Designing a nanobody against pyridoxine 5'-phosphate synthase

The target was pyridoxine 5'-phosphate synthase, an enzyme of vitamin B6 biosynthesis, from Crocosphaera watsonii WH 0005. The site was a charged surface of helices and adjoining loops.

Target sequence: MLTLGVNIDHVATVRQARRTVEPDPVAAAVLAELGGANGITAHLREDRRHIQDRDIRLLRETVRTHLNLEMAATEEMVSIALDVKPDYVTLVPEKREEVTTEGGLDIAGSLEKLKMWWIASKAQTSL

Starting nanobody: QVQLQESGGGLVQPGGSLRLSCAASGFTFSDYLMRWYRQAPGEEREFVAFISRDGSETNYADSVKGRFTISRDNGKNTLYLQMNSLKPEDTAVYFCVAVSDNGRQSWGQGTQVTVSS

Here is the predicted structure of the unmutated complex.
């Protein structure tokens, strides 16, 4: 049996472009699971260009399979992950400057923040 | 008990400026990440800006970059939002949010900002 993860970011992109409540990425996630998805992926960007904080909170409450939160390795995003408690976290780069700056420093900073998150998640059984 | 009180909102013309303040008490302010959110009538709450515990790291929603500046004074237990080049779409109730080390959010009551000609 094939496993299927569904990313719903572009549903939120359309909603933000329309400046309305539809299409709702949370509703899309329900439809994806009914259609056989084994996991739901959403990327909460630091700038909230598409997925909003509301979406992640509601996805945690409604997804029956697995919630994968894509995020930058920053203190802000770690604090959100600790509150939401997704099943998985995928670290992604979000800023162009990380590629053109001294990336070693940004990478070292990201690792330190990941260590903080890992330590904090040990105090929480849901991660 | 976390207590947050926003102030500095009001009526301003397009292109104008306002400075919001959030007075914090009942907790060690410097241990908390801070955020600003806003909500227009009938809309979802929208992220505006974030600042790290020591103020060294900030992030802004795409819609406010270059116009808004978040800052904090840990000696005065106060969070700020400097809002420049205000537009009618910035009209909202603005909320100060404190985030604990386990991710729990505490919200202020909000202050109204109205941008109208």
């Amino acid at each position: 049996m094939l496993t299927l993860g569904v990313n719903i970011d572009h549903v939120a992109t359309v909603r933000q472009a329309r400046r309305t409540v539809e299409p709702d990425p949370v509703a899309a996630a329900v439809l994806a699971e009914l259609g056989g998805a084994n996991g739901i992926t959403a990327h909460l960007r630091e700038d909230r260009r598409h997925i909003q904080d509301r979406d992640i909170r509601l996805l945690r409450e409604t997804v029956r399979t697995h919630l994968n939160l894509e995020m930058a390795a920053t203190e802000e995003m770690v604090s959100i992950a600790l509150d939401v408690k997704p099943d998985y976290v995928t670290l992604v780069p979000e800023k162009r400057e990380e590629v053109t700056t001294e990336g070693g420093l940004d990478i070292a900073g990201s690792l330190e923040k990941l260590k903080m998150w890992w330590i904090a998640s040990k105090a929480q059984t849901s991660l | 008990q976390v207590q947050l009180q926003e102030s500095g909102g009001g009526l301003v013309q397009p292109g104008g400026s306002l400075r919001l303040s959030c007075a914090a008490s009942g907790f060690t302010f410097s241990d908390y990440l801070m955020r600003w959110y806003r909500q227009a009538p009938g809309e979802e709450r929208e992220f505006v800006a974030f600042i790290s515990r020591d103020g060294s790291e900030t992030n802004y929603a795409d819609s406010v970059k270059g116009r808004f500046t978040i800052s904090r004074d840990n000696g005065k237990n106060t969070l700020y939002l400097q809002m420049n080049s205000l537009k009618p779409e910035d009209t909202a109730v603005y909320f100060c949010v404190a985030v604990s080390d386990n991710g729990r959010q505490s919200w202020g009551q909000g202050t109204q900002v109205t941008v109208s000609s």

Every structure and outcome here was computed, and none was measured. Residues are numbered sequentially along each chain, not by an antibody scheme.

At the start, the binder's CDR1 and CDR2 faced the target's helical Glu75 and Glu76, with CDR2 also reaching loop residue Glu46. The framework met the target's Asp47, Arg48, Arg49, Asp53 and Arg54. Each variant mutated the current lead, meaning the best binder so far, and was compared with it.

1. Our model estimated that arginine 35 to lysine with asparagine 59 to lysine boosted binding greatly. In CDR1, Lys35 kept the salt bridge to target Glu76 but gave up arginine's contacts with target Ser79 and Ile80. In CDR2, Asn59 had hydrogen-bonded to target Glu46 and Lys95, whereas Lys59 formed a salt bridge with Glu46, despite the nearby positive charge of Lys95. That new pairing may have helped, but neither mutation was tested alone. This variant became the lead.

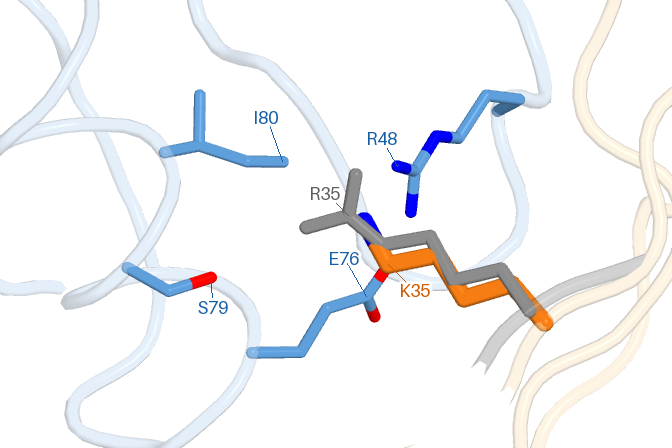
Arginine 35 to lysine near target Arg48, Glu76, Ser79 and Ile80, with the old side chain gray, the new one orange and target residues blue. Each close-up shows one of several predicted models, with close polar atoms joined by dashes; the text goes by what most predictions agree on, which may be fewer bonds.

2. Lysine 59 to histidine gave a variant predicted to outperform the current lead. His59 gave up the salt bridge but still lay against target Glu46, and it also touched Thr74 and hydrogen-bonded to Glu76. The like-charge encounter with target Lys95 disappeared. A compact, largely neutral ring that can donate a hydrogen bond probably suited this mixed-charge spot better. His59 was carried forward.

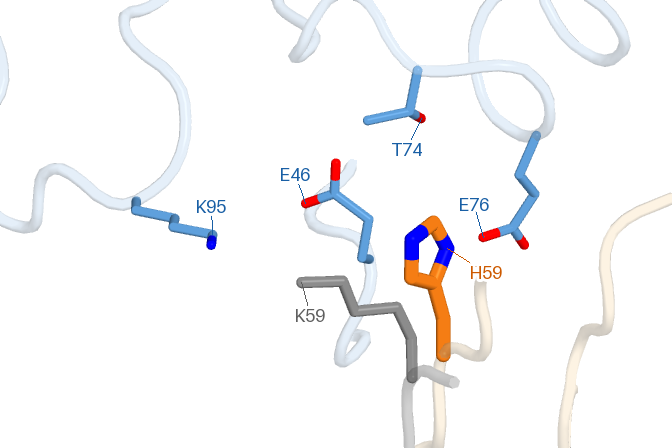
Lysine 59 to histidine among target Glu46, Thr74, Glu76 and Lys95.

3. With histidine 59 to lysine and aspartate 101 to tryptophan, affinity was estimated to be far lower than the lead's. Lys59 regained its bridge to target Glu46 but lost Thr74 and Glu76. In CDR3, Asp101 had only grazed target Leu82, while Trp101 reached target Ala123 and Gln124. The drop exceeded the earlier gap between lysine and histidine, suggesting that the bulky tryptophan added a cost. Neither mutation was kept.

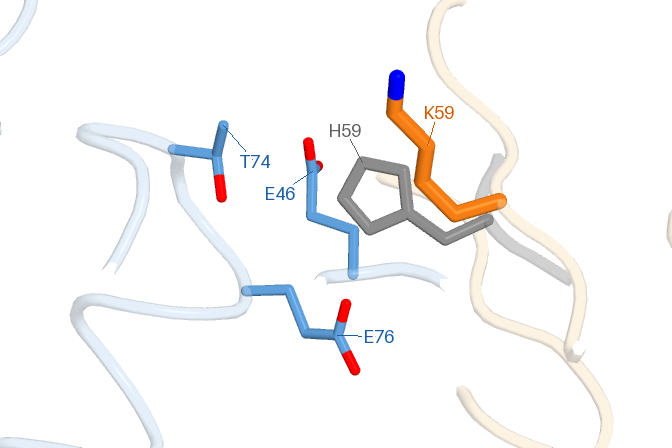
Histidine 59 to lysine beside target Glu46, Thr74 and Glu76.

4. For leucine 33 to phenylalanine with arginine 53 to lysine, predicted binding suffered badly. In CDR1, Phe33 kept leucine's contact with target Glu75 and added Ser79. In CDR2, Lys53 lost arginine's salt bridge to Glu75 and sat near the target's positive Lys113, while the binder's His59 lost its hydrogen bond to Glu76. Positive charge alone apparently did not secure the bridge, although the larger Phe33 may have shared the blame. The lead stood.

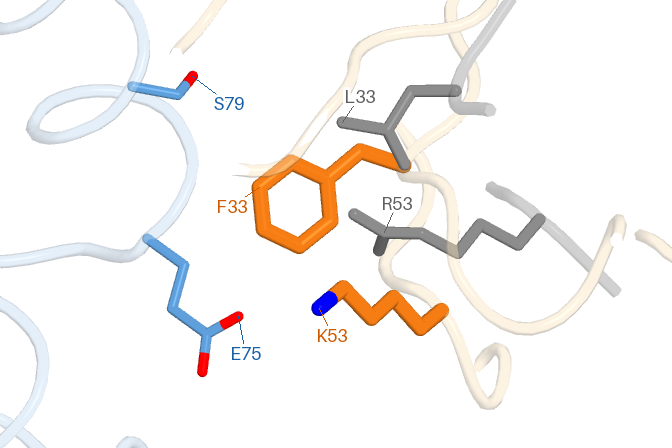
Leucine 33 to phenylalanine and arginine 53 to lysine, with target Glu75 and Ser79.

5. Applied to the lead, arginine 53 to asparagine was predicted to be highly detrimental. Short, neutral Asn53 made no lasting contact, and the binder settled in a different orientation. The lost salt bridge to target Glu75 had plausibly helped to hold it in place. Arg53 was retained.

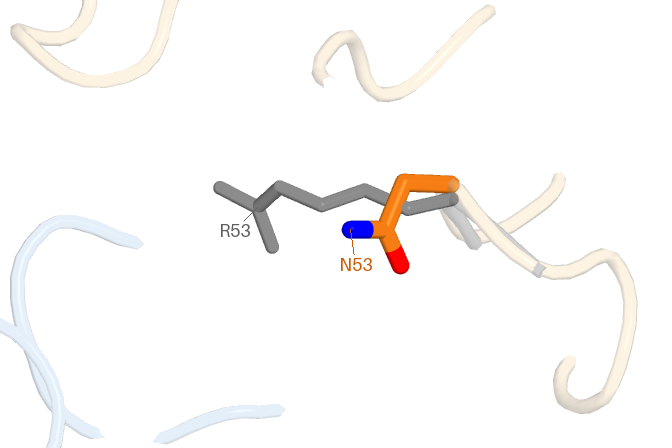
Arginine 53 to asparagine, with the old binder laid onto the new pose and no target residue close enough to draw.

6. Introducing arginine 53 to serine decreased the computed affinity. Ser53 likewise lost the bridge to target Glu75, and the binder's Glu57 now lay near that same negative charge. Both small polar replacements thus pointed to the value of arginine, though the contacts did not explain why serine cost less than asparagine. The lead was unchanged.

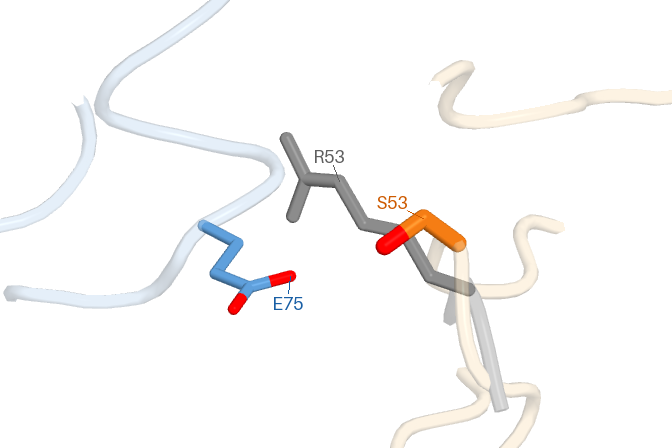
Arginine 53 to serine near target Glu75.

7. Our model estimated that phenylalanine 50 to glycine with arginine 53 to threonine diminished binding sharply. No reliable complex emerged, so new contacts could not be read. The pair removed both a CDR2 ring resting on target Glu76 and the charged partner of target Glu75, and either loss could have mattered. The variant was dropped.

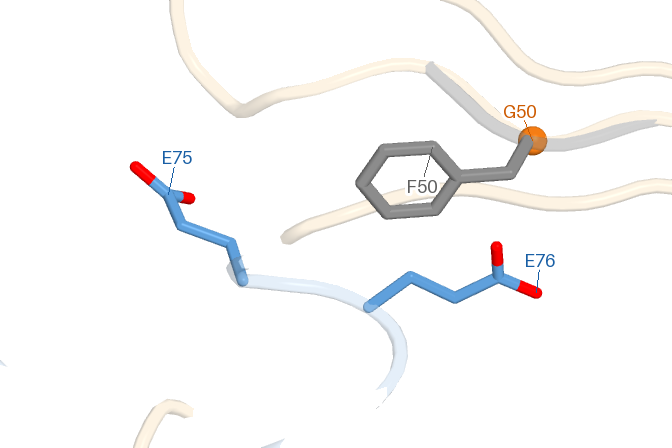
Phenylalanine 50 to glycine near target Glu75 and Glu76, with the variant laid onto the earlier design's pose.

8. Phenylalanine 50 to glycine alone was predicted to underperform the lead by a wide margin. The binder's placement was again uncertain, even with Arg53 present. Glycine has no side chain to cover target Glu76, so it probably left a gap, and it may also have loosened the binder's strand. Phe50 stayed.

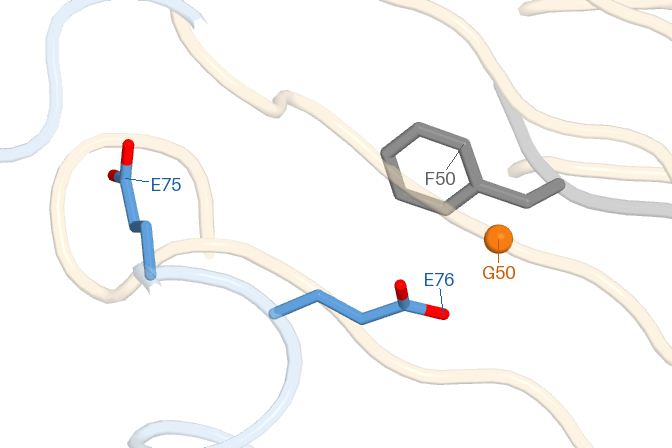
Phenylalanine 50 to glycine beside target Glu75 and Glu76.

9. With phenylalanine 50 to tyrosine and aspartate 101 to threonine, affinity was estimated to be higher than the lead's. Tyr50 kept the ring against target Glu76 and added a hydrogen bond to Glu75, a natural role for its hydroxyl. Thr101, like aspartate, only brushed target Leu82. The new bond was a plausible cause, but removing a negative charge near an acidic helix could also have helped. Both mutations entered the lead.

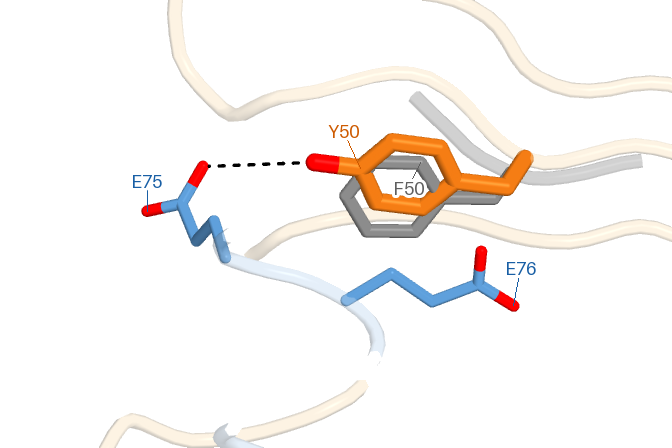
Phenylalanine 50 to tyrosine beside target Glu75 and Glu76.

10. For tyrosine 50 to phenylalanine with serine 52 to tyrosine, modelled binding suffered heavily. No dependable arrangement was found. The reversal removed the hydroxyl that had bonded to target Glu75, but earlier leads had tolerated Phe50. Suspicion therefore fell on CDR2 position 52, where a large ring may not have fitted in place of a serine that just skimmed Glu75. The lead stood.

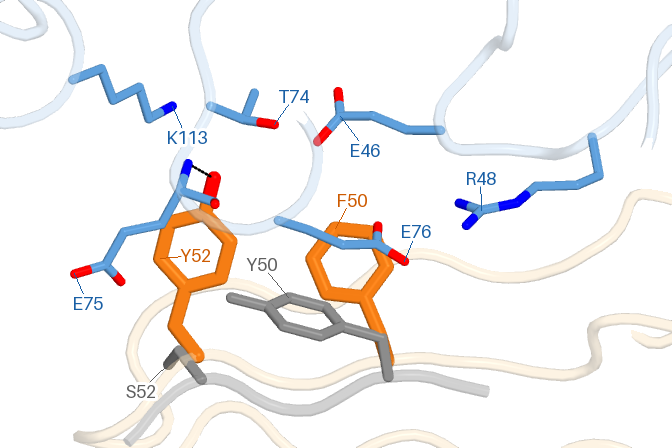
Tyrosine 50 to phenylalanine and serine 52 to tyrosine, with target residues including Thr74, Glu75 and Glu76.

11. Leucine 33 to valine with arginine 53 to isoleucine was predicted to be strongly detrimental. The complex could not be modelled with confidence. Both original side chains had lain against target Glu75; valine has less reach, and isoleucine cannot form a salt bridge. The result agreed with the other Arg53 replacements but left valine's own effect unknown. Neither mutation was kept.

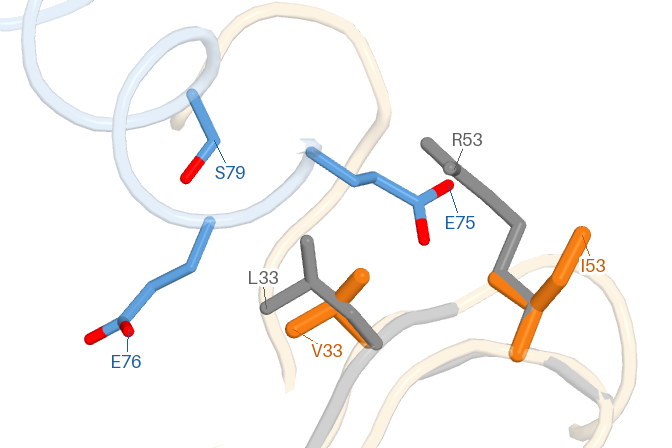
Leucine 33 to valine and arginine 53 to isoleucine near target Glu75, Glu76 and Ser79, with the variant laid onto the earlier design's pose.

12. Introducing glycine 103 to threonine greatly decreased the predicted affinity. In CDR3, Gly103 had lightly touched target Ser79 and Asp83. Thr103 pressed against target Leu82, while the binder's His59 lost its hydrogen bond to Glu76. The branched side chain may have reshaped the loop or nudged the binder, gaining one contact at the expense of a better one. Gly103 remained.

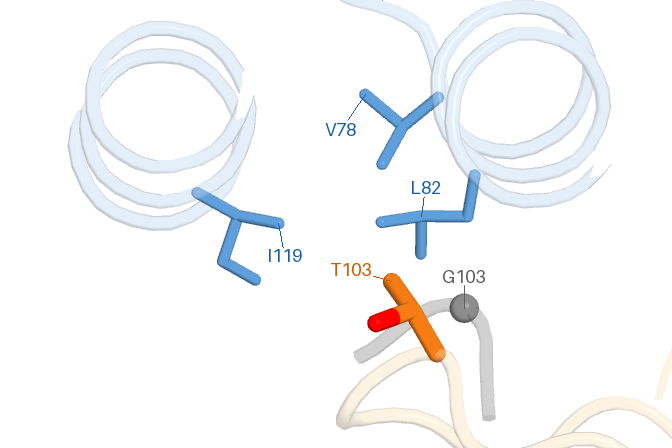
Glycine 103 to threonine near target Val78, Leu82 and Ile119, with the old binder laid onto the new pose.

13. Our model estimated that aspartate 31 to asparagine with histidine 59 to asparagine diminished binding. CDR1 position 31 had no persistent target contact before or after. Asn59 hydrogen-bonded to target Glu46 and Lys95, as at the start, but lacked histidine's contacts with Thr74 and Glu76. That exchange was the likelier cause, although it was not isolated. The lead was unchanged.

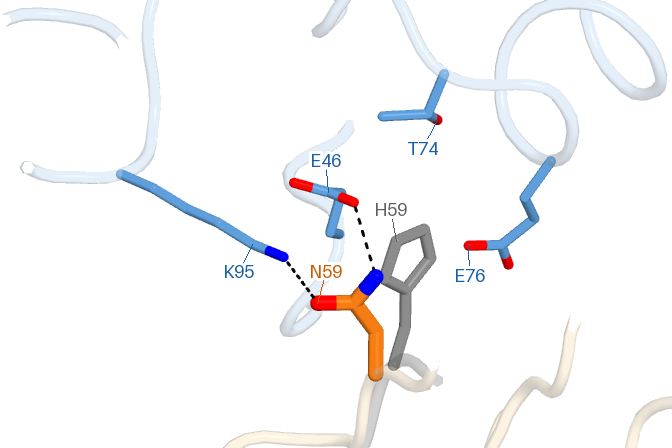
Histidine 59 to asparagine among target Glu46, Thr74, Glu76 and Lys95.

14. Tyrosine 50 to arginine with asparagine 102 to tyrosine was predicted to fall far short of the lead. No trustworthy pose resulted. Arginine might seem suited to target Glu75 and Glu76, but it removed the aromatic ring and added positive charge near target Arg48. Tyr102 also added bulk where the CDR3 asparagine had scarcely met target Leu82 and Asp83. Either could have been responsible, and both were discarded.

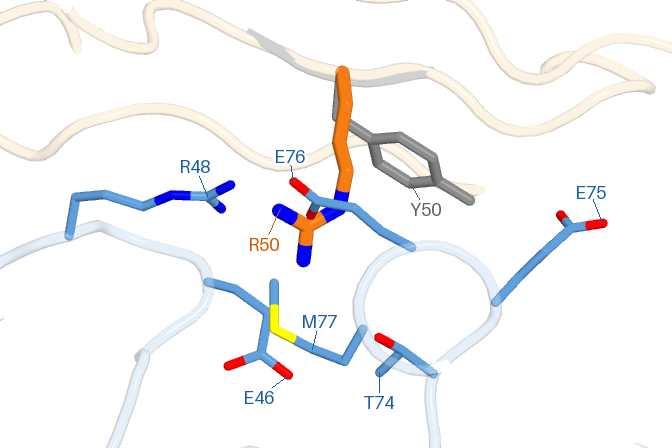
Tyrosine 50 to arginine near target Glu46, Arg48, Glu75 and Glu76, with the variant laid onto the earlier design's pose.

15. With serine 52 to asparagine and glutamate 57 to arginine, affinity was estimated to be much lower than the lead's. The binder could not be placed reliably. Ser52 had made only glancing contact with target Glu75, as had the neighbouring CDR2 residue Glu57 with target Thr74 and Glu75. Reversing the charge looked favorable on paper, and the contacts did not explain the loss, though both replacements were larger. Neither was adopted.

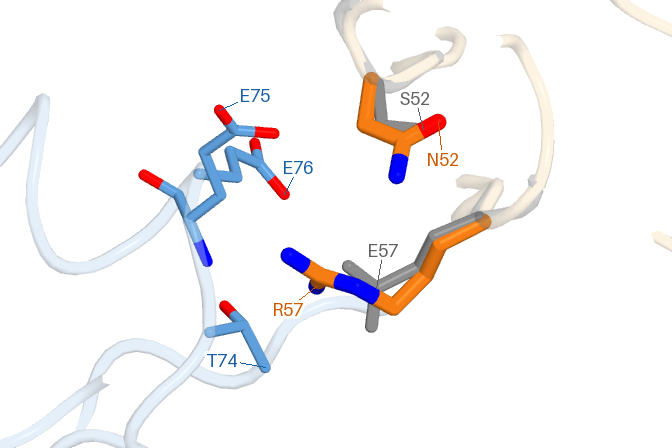
Serine 52 to asparagine and glutamate 57 to arginine near target Thr74, Glu75 and Glu76, with the variant laid onto the earlier design's pose.

The best design was variant 9, carrying Lys35, Tyr50, His59 and Thr101. It had a confidently modelled interface and was predicted to bind far better than the starting nanobody.

Final sequence: QVQLQESGGGLVQPGGSLRLSCAASGFTFSDYLMKWYRQAPGEEREFVAYISRDGSETHYADSVKGRFTISRDNGKNTLYLQMNSLKPEDTAVYFCVAVSTNGRQSWGQGTQVTVSS

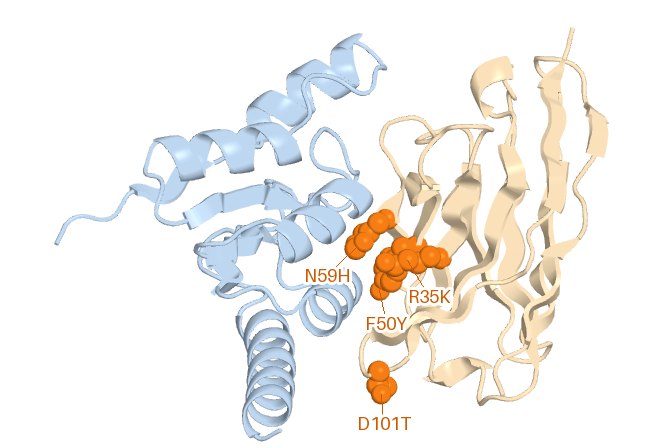
The final complex, with the target pale blue, the binder pale orange and side chains that differ from the start as orange spheres.

The predictions favored a binder built around target Glu75 and Glu76. For Glu75, that meant arginine at binder position 53 for a salt bridge, with Leu33 alongside. For Glu76, it meant a positive side chain at 35, lysine in the best design, and a hydrogen-bonding histidine at 59 that also touched target Glu46 and Thr74. Position 50 called for an aromatic ring, with tyrosine serving both glutamates.

The framework supplied further contacts that no mutation tested. Binder Tyr37 met target Asp53, binder Phe47 met target Arg48, and binder Glu44, Asp62 and Lys65 formed salt bridges with target Arg57, Arg49 and Asp47, respectively.

The predictions argued against replacing Arg53, removing the ring at 50 or putting threonine in place of Gly103. Larger side chains at 52, 57, 101 and 102 also accompanied losses, though only in paired mutations. A new contact or an opposite charge was not enough in itself: the favored designs added to the grip on the two glutamates while preserving what already held them.